Scientist: The target is a surface-adhesin protein E-like domain-containing protein from Curvibacter.

Target sequence: MHLKKICLATVLVAASTGALAEWFKVSEGEADGGYRIYLDPKSVRKTASKAKVWTMTDYTEYQSTPGGVQYKSILAQHEYDCKEGIWRTVLLTAYRQGMLDGRVVHTEKEPSSWAPVIPDTSADVKFKLVCKYL

Starting nanobody, numbered sequentially: QVQLVESGGGLVQPGGSLRLSCAASGSTFRFPLMGWYRQAPGEQRESVASMRINGRTDYADSVKGRFTISRDNAKNTVALQMNSLKPEDTAVYYCHAVSLRGRSIKDYWGQGTQVTVSS

Here is the predicted structure of the unmutated complex.
Amino acid sequence: MHLKKICLATVLVAASTGALAEWFKVSEGEADGGYRIYLDPKSVRKTASKAKVWTMTDYTEYQSTPGGVQYKSILAQHEYDCKEGIWRTVLLTAYRQGMLDGRVVHTEKEPSSWAPVIPDTSADVKFKLVCKYL
Amino acid sequence: QVQLVESGGGLVQPGGSLRLSCAASGSTFRFPLMGWYRQAPGEQRESVASMRINGRTDYADSVKGRFTISRDNAKNTVALQMNSLKPEDTAVYYCHAVSLRGRSIKDYWGQGTQVTVSS
């Protein structure tokens, strides 16, 4: 199953090399048994007032979807509008094991609605890093 | 506690070169941004050059083509190679770094090193 998405884009290995990212930890917490959130600074792409970045959430314990499918890490591409202070998730992929390991158990390809960046949240930290310091 | 320690300032003739260096001592932090500011007497402090942890750089228009910023992310050091120096480059140069501490983004500044370009 591990060959479904990654191998496609440009053959085998190149397209799915998100696992080679240099993950920069931006937050962590105790909810859900513990989690760590990372972003990949080299994945930042800016166009006009907007910026995209790849992020990863790594859980200590298995998480469950409403349908009972277990996952332990999430890869997501976020898009920020650095002028308007809003953001959305463009692509989300859940993995069975930590650190984007194991099989893909869910993919959401539809971008979410834009939402405001709320001050003093982990989203605000990521927004500032992406828009101002990366 | 993070301390930024600059070195490499001094007196140089117009057209000369200097290399400034800065190290973040006592730190295990990673710095999304490191760079250099300068301040001449009676002027506001201005950004000269910056380099992000991902390699992206910015330069003040007045120094483009003459100054080159570089950094070593593993050692938390940043350097500024200054070529073709002019009298208007005379200033105190400050090392600057940005790090994440909890959900706060914090700026760190060095004590400054004097660069004087004079005949």
């Amino acid at each position: 199953m591990h060959l479904k998405k990654i191998c496609l884009a440009t053959v085998l290995v190149a397209a799915s090399t998100g696992a080679l990212a240099e993950w920069f930890k931006v937050s962590e917490g105790e909810a859900d048994g513990g989690y760590r959130i990372y972003l990949d600074p080299k994945s930042v792409r800016k166009t006009a007032s907007k910026a995209k970045v790849w992020t990863m959430t790594d859980y200590t314990e298995y998480q469950s979807t409403p349908g009972g499918v277990q996952y332990k890490s999430i890869l997501a591409q976020h898009e920020y509008d650095c002028k308007e202070g809003i953001w959305r998730t463009v692509l989300l992929t859940a993995y069975r094991q930590g650190m984007l390991d194991g099989r893909v158990v869910h993919t959401e390809k539809e971008p979410s609605s834009w939402a405001p960046v709320i001050p003093d949240t982990s989203a605000d930290v990521k927004f500032k890093l992406v828009c101002k310091y990366l | 506690q993070v301390q930024l320690v600059e070195s490499g300032g001094g007196l140089v003739q117009p057209g000369g070169s200097l290399r400034l260096s800065c190290a973040a001592s006592g730190s295990t932090f990673r710095f999304p941004l490191m760079g250099w500011y300068r301040q001449a007497p009676g002027e506001q402090r201005e950004s000269v050059a910056s380099m992000r942890i991902n390699g992206r750089t910015d330069y003040a228009d007045s120094v483009k083509g003459r100054f080159t910023i570089s950094r070593d992310n593993a050692k938390n050091t940043v350097a500024l190679q200054m070529n073709s120096l002019k009298p208007e480059d005379t200033a105190v140069y400050y090392c600057h770094a940005v790090s994440l501490r909890g959900r706060s983004i914090k700026d760190y500044w060095g004590q400054g090193t004097q660069v004087t370009v004079s005949s």

Colleague: Every structure, gain and loss here is computed rather than measured.

Scientist: The first nanobody mutant is R30->V + P32->W + K106->V. R30 touches target F24 and hydrogen-bonds to the W23 backbone, P32 touches target F24 and L129, and K106 has no steady partner. What happens?

Colleague: It is predicted to bind more tightly and becomes the parent. V30 keeps target F24, W32 spans target F24, V26, L129 and L134, and V106 stays unengaged. The broad indole probably covers this hydrophobic patch better, though no edit is isolated.

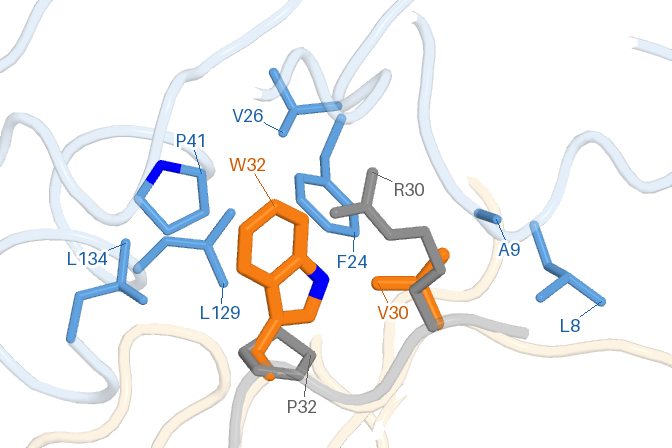
P32->W and R30->V near target F24, V26, L129 and L134, with old side chains gray, new ones orange and target residues blue. Throughout, dashed lines are the polar contacts of just the one model drawn; the description keeps to bonds found in a majority of the models.

Scientist: What about L33->A + R103->N + I105->L? L33 grazes target Y133. R103 hydrogen-bonds to target Y35 and S122 and touches T121 and V125. I105 lies against target K128, L129 and Y133.

Colleague: A predicted loss. A33 and L105 keep those contacts, but N103 bonds to the target's E28 backbone instead, and binder L100 leaves target V125 and L129. Uncovering V125 may be the cost.

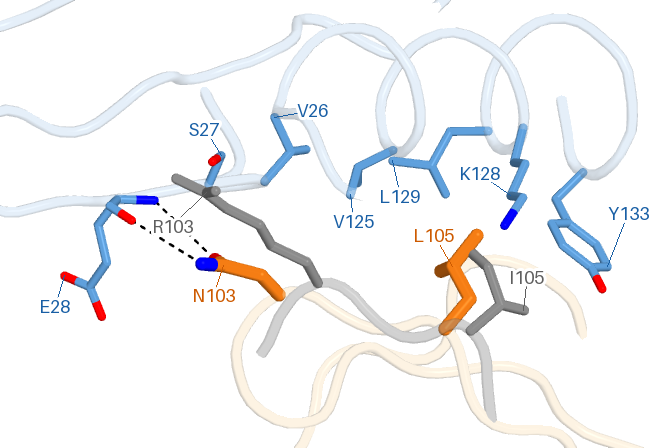
R103->N and I105->L near target E28, V125, K128 and Y133.

Scientist: And T28->V + R52->I + R56->L? T28 brushes target I6, R52 touches target Y133 and L134, and R56 bonds to the target's L134 backbone, near K46.

Colleague: It is predicted to bind far more weakly. The nanobody shifts, I52 and L56 meet target P41, and binder V30 and W32 lose target F24. Removing both arginines may release an anchor at the target's end.

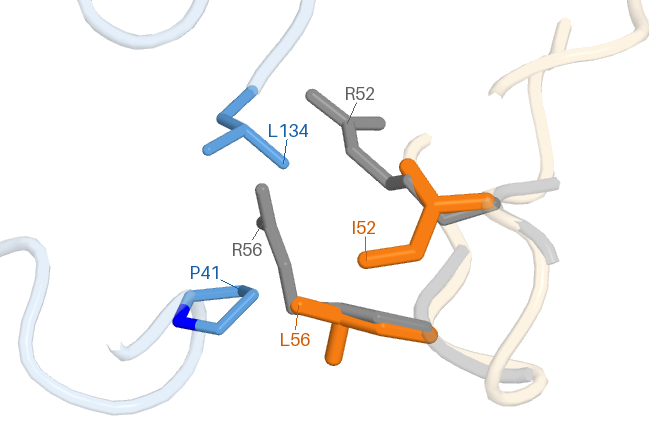
R52->I and R56->L near target P41 and L134, with the old binder overlaid on the new pose.

Scientist: Suppose it is just L33->A + R103->N, changing the light touch on target Y133 and the arginine's contacts around target S122?

Colleague: That pair is predicted to be harmful. N103 moves to target S27 and E28, and binder L100 again loses target V125. Exposing that valine remains a plausible cause, even with binder I105 unchanged.

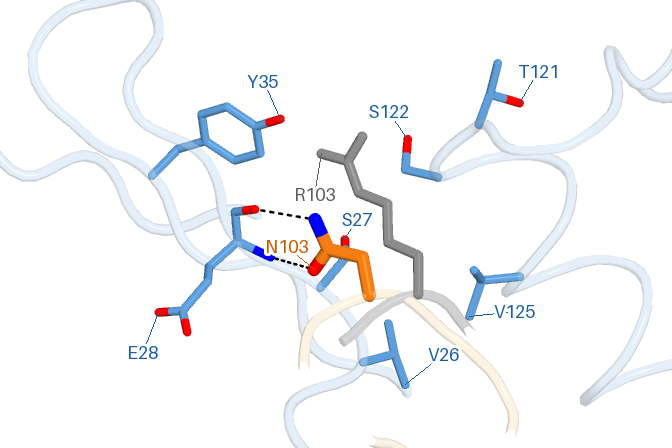
R103->N near target S27, E28, Y35, S122 and V125.

Scientist: Next is L100->F + G102->L + R103->D. L100 touches target V26, V125 and L129, G102 grazes target V26, and R103 bonds to target Y35 and S122.

Colleague: A large predicted loss, with no reliable placement of the nanobody. Extra bulk and a reversed charge may disrupt CDR3, but there are no contacts to confirm it.

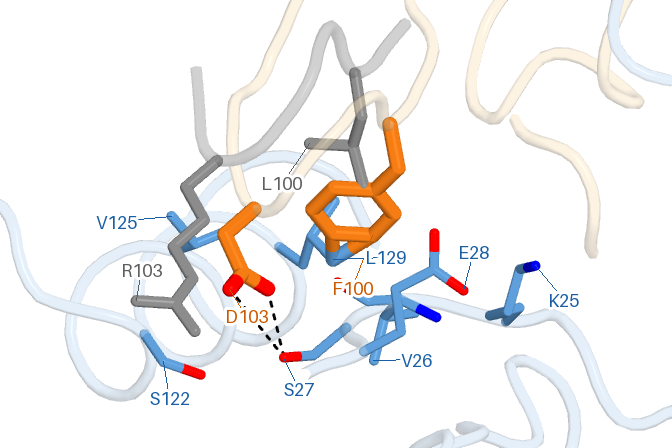
R103->D and L100->F near target V26, E28, S122 and V125.

Scientist: How does V98->W + I105->W fare? Both old residues touch target Y133, and I105 also meets target K128 and L129.

Colleague: Binding is predicted to be much weaker, and no dependable pose emerges. Two tryptophans may be too bulky against this target helix.

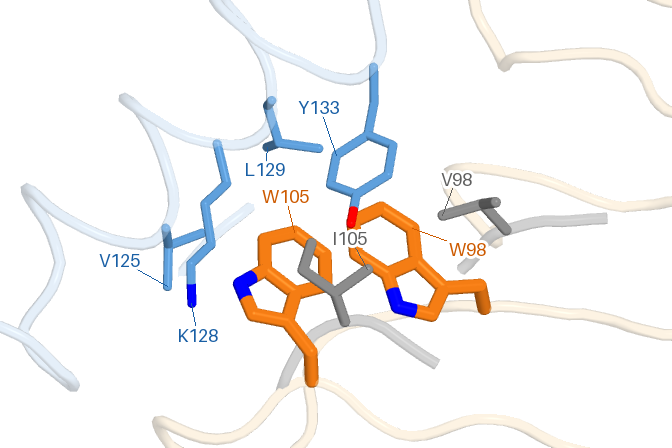
I105->W and V98->W near target K128, L129 and Y133.

Scientist: Take R52->G + R103->N + I105->L. R52 rests on target Y133 and L134, R103 reaches target Y35, T121, S122 and V125, and I105 meets target K128, L129 and Y133.

Colleague: A predicted gain, and the new parent. N103 bonds to the target's E28 backbone, L105 adds target V125, and binder N54 and R56 settle against target L134. The two CDR3 edits lost alongside L33->A, so context matters. Glycine, making little contact itself, may let its neighbours approach.

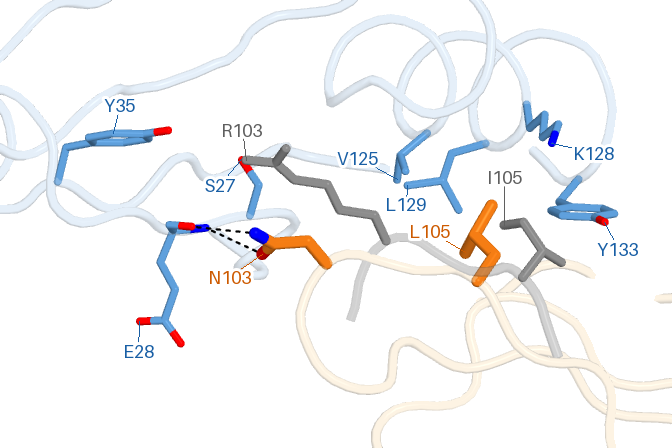
R103->N and I105->L near target S27, E28, V125 and L129.

Scientist: Then G52->S + L105->P? G52 skims target Y133 and L134, while L105 covers target V125, K128, L129 and Y133.

Colleague: This mutant is predicted to bind more weakly. S52 touches target L134, but P105 gives up target V125 and L129. Although binder L100 picks those up, binder N103 loses its hydrogen bond, suggesting that proline distorts the loop.

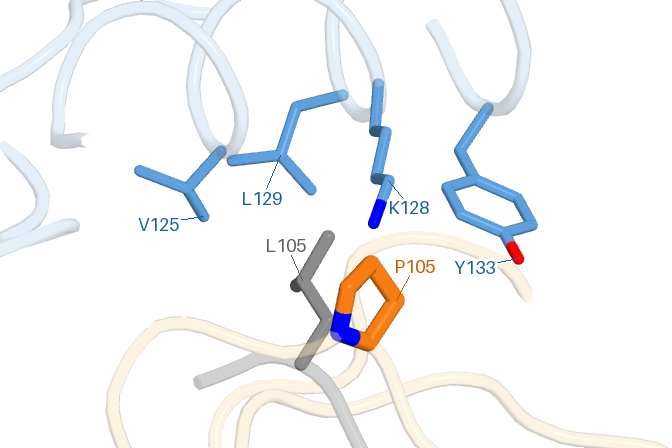
L105->P near target V125, K128, L129 and Y133.

Scientist: What of R56->Q + L105->Q + D107->W? R56 holds target L134, L105 lies along the target's V125 to Y133 helix, and D107 grazes target Y133.

Colleague: Together they are predicted to be very harmful. The pose is uncertain, but polar glutamine plausibly suits that helix's hydrophobic face poorly.

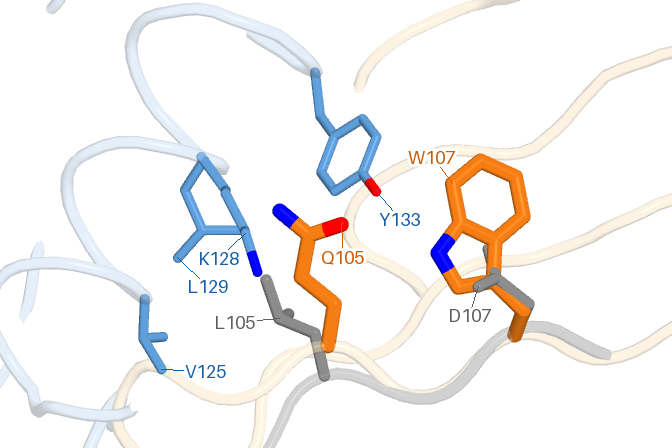
L105->Q and D107->W overlaid on the parent's pose, near target V125, L129 and Y133.

Scientist: Consider V30->L + L33->I + N103->L. V30 touches target F24, L33 target Y133, and N103 target S27 and the E28 backbone.

Colleague: The predicted loss is large. L30 and I33 keep their partners, but L103 turns to target S122, and binder R56 loses its bond to target L134. Leucine's side chain cannot hydrogen-bond, so lost polar anchoring may be responsible.

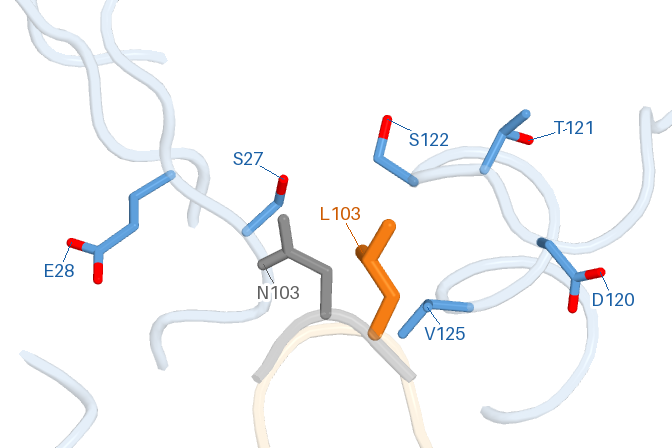
N103->L near target S27, E28 and S122.

Scientist: And V30->L + N54->F + R56->Q? V30 touches target F24. N54 bonds to the target's P41 backbone and touches K42 and L134. R56 bonds to the target's L134 backbone.

Colleague: It is predicted to bind much more weakly. Both bonds disappear and the pose shifts. F54 meets target F24 and P41 while binder I53 loses them, so the ring may displace its neighbour.

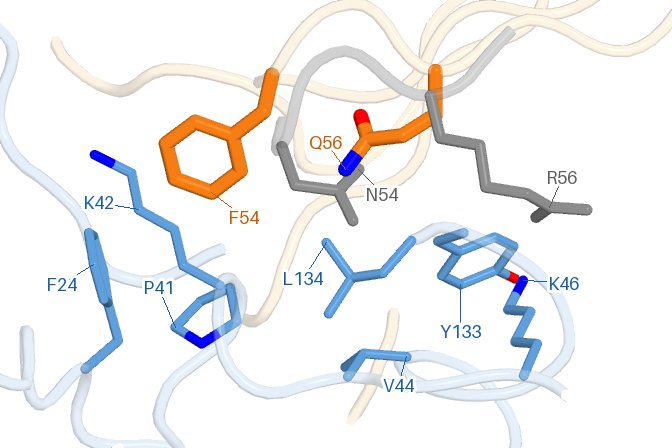
N54->F and R56->Q near target F24, P41 and L134.

Scientist: How about F29->S + L33->A? F29 has no steady partner, and L33 touches target Y133.

Colleague: The pair is predicted to be helpful and is carried forward. S29 is equally unengaged and A33 still touches target Y133, so the contacts don't explain the gain.

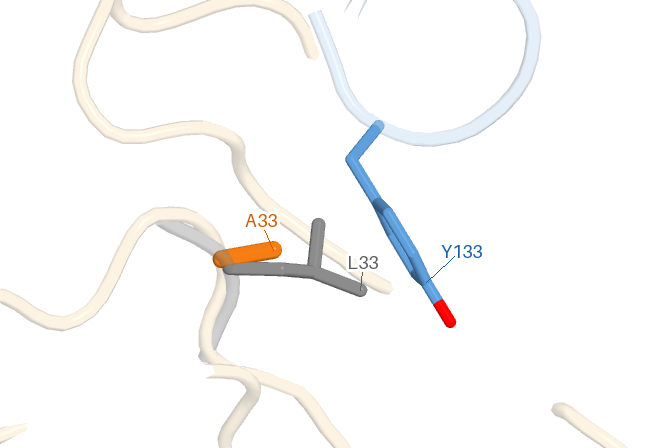
L33->A beside target Y133.

Scientist: Now R56->E + D58->V + N103->H. R56 bonds to the target's K132 and L134 backbones, near positively charged K46. D58 brushes target K132, and N103 bonds to target E28.

Colleague: That brings a large predicted loss. E56 and H103 still touch target L134 and E28 respectively, but without hydrogen bonds. Glutamate cannot donate to backbone carbonyls, which may outweigh any relief of charge repulsion.

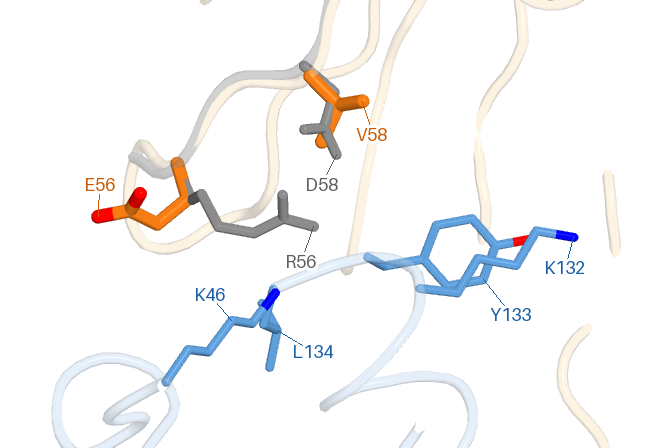
R56->E and D58->V near target K46, K132 and L134.

Scientist: What happens with N54->D + R56->E + L105->I? N54 bonds to target P41, R56 to target K132 and L134, and L105 touches target V125, K128 and L129.

Colleague: Weaker binding is predicted. D54 keeps its neighbours without the bond, E56 only grazes target L134, and I105 misses target L129. Replacing two hydrogen-bond donors with acids probably contributes.

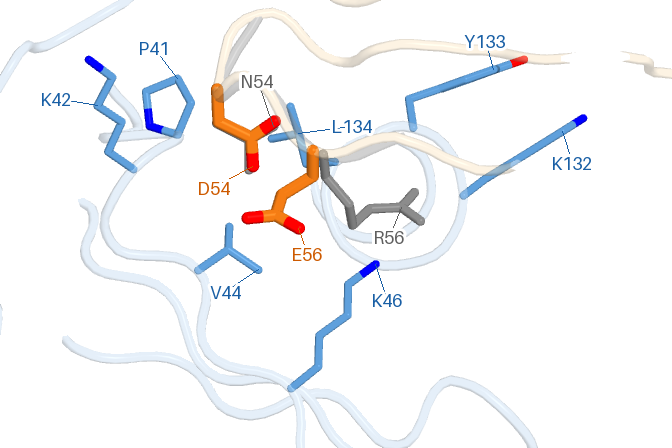
N54->D and R56->E near target P41, K42, K46 and L134.

Scientist: And V30->A + I53->G + N54->D? V30 and I53 touch target F24, while I53 and N54 engage target P41.

Colleague: These are predicted to be strongly harmful, leaving no trustworthy pose. Trimming two hydrophobic side chains and removing a donor likely leaves too little to hold this patch.

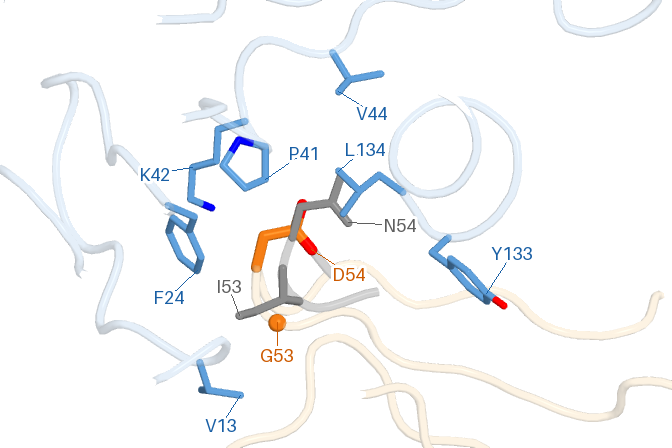
N54->D and I53->G near target F24, P41 and K42.

Scientist: What about G52->A + N103->L? G52 lightly touches target Y133 and L134, and N103 engages target S27 and E28.

Colleague: A large loss is predicted. A52 touches target L134, while L103 moves to target T121 and V125, and binder L105 loses that valine. The missing bond to target E28 may matter, though alanine's share is unresolved.

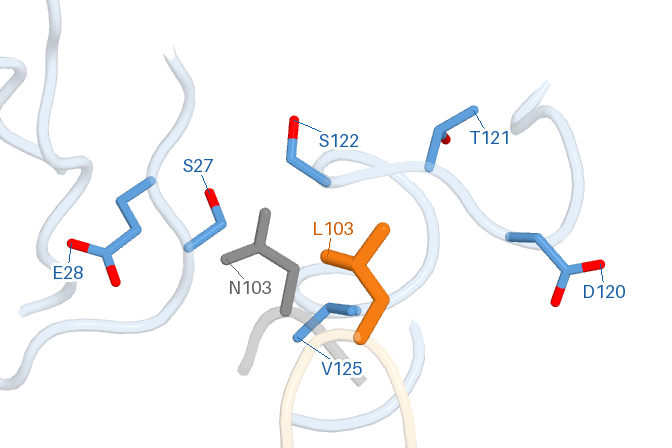
N103->L near target E28, T121 and V125.

Scientist: Which design comes out best?

Colleague: The one carrying F29->S + R30->V + P32->W + L33->A + R52->G + R103->N + I105->L + K106->V. It is predicted to bind far more tightly than the start, with a confidently modelled interface.

Final sequence: QVQLVESGGGLVQPGGSLRLSCAASGSTSVFWAMGWYRQAPGEQRESVASMGINGRTDYADSVKGRFTISRDNAKNTVALQMNSLKPEDTAVYYCHAVSLRGNSLVDYWGQGTQVTVSS

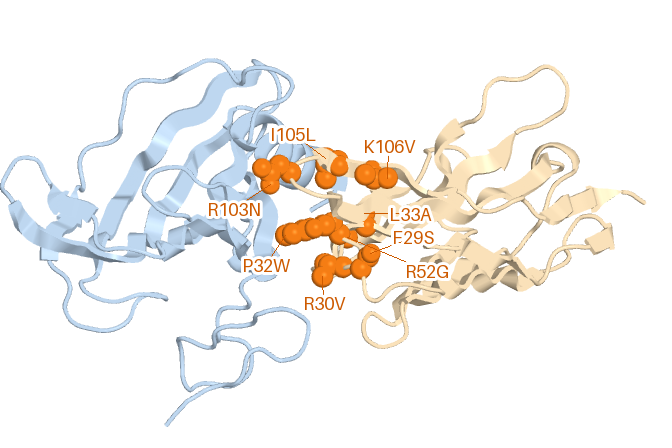
The final complex, target pale blue and binder pale orange, with side chains that differ from the start as orange spheres.

Scientist: So what does this target want from a binder?

Colleague: The predictions favor hydrophobic coverage: a broad aromatic at binder 32 spanning target F24, V26, L39, P41, L129 and L134, with aliphatic binder V30 and I53 on target F24 and binder L100 on target V26. The target helix from V125 to Y133 suits modest nonpolar side chains, here binder A33, V98 and L105.

They also favor hydrogen bonds to the target's backbone, from binder N54 to target P41, R56 to target K132 and L134, and N103 to target E28, with glycine at binder 52. They disfavor acids at binder 54 and 56, phenylalanine at 54, leucine at 103, proline or glutamine at 105, and paired tryptophans at 98 and 105. Since every mutant combines edits, each single-position preference remains an inference.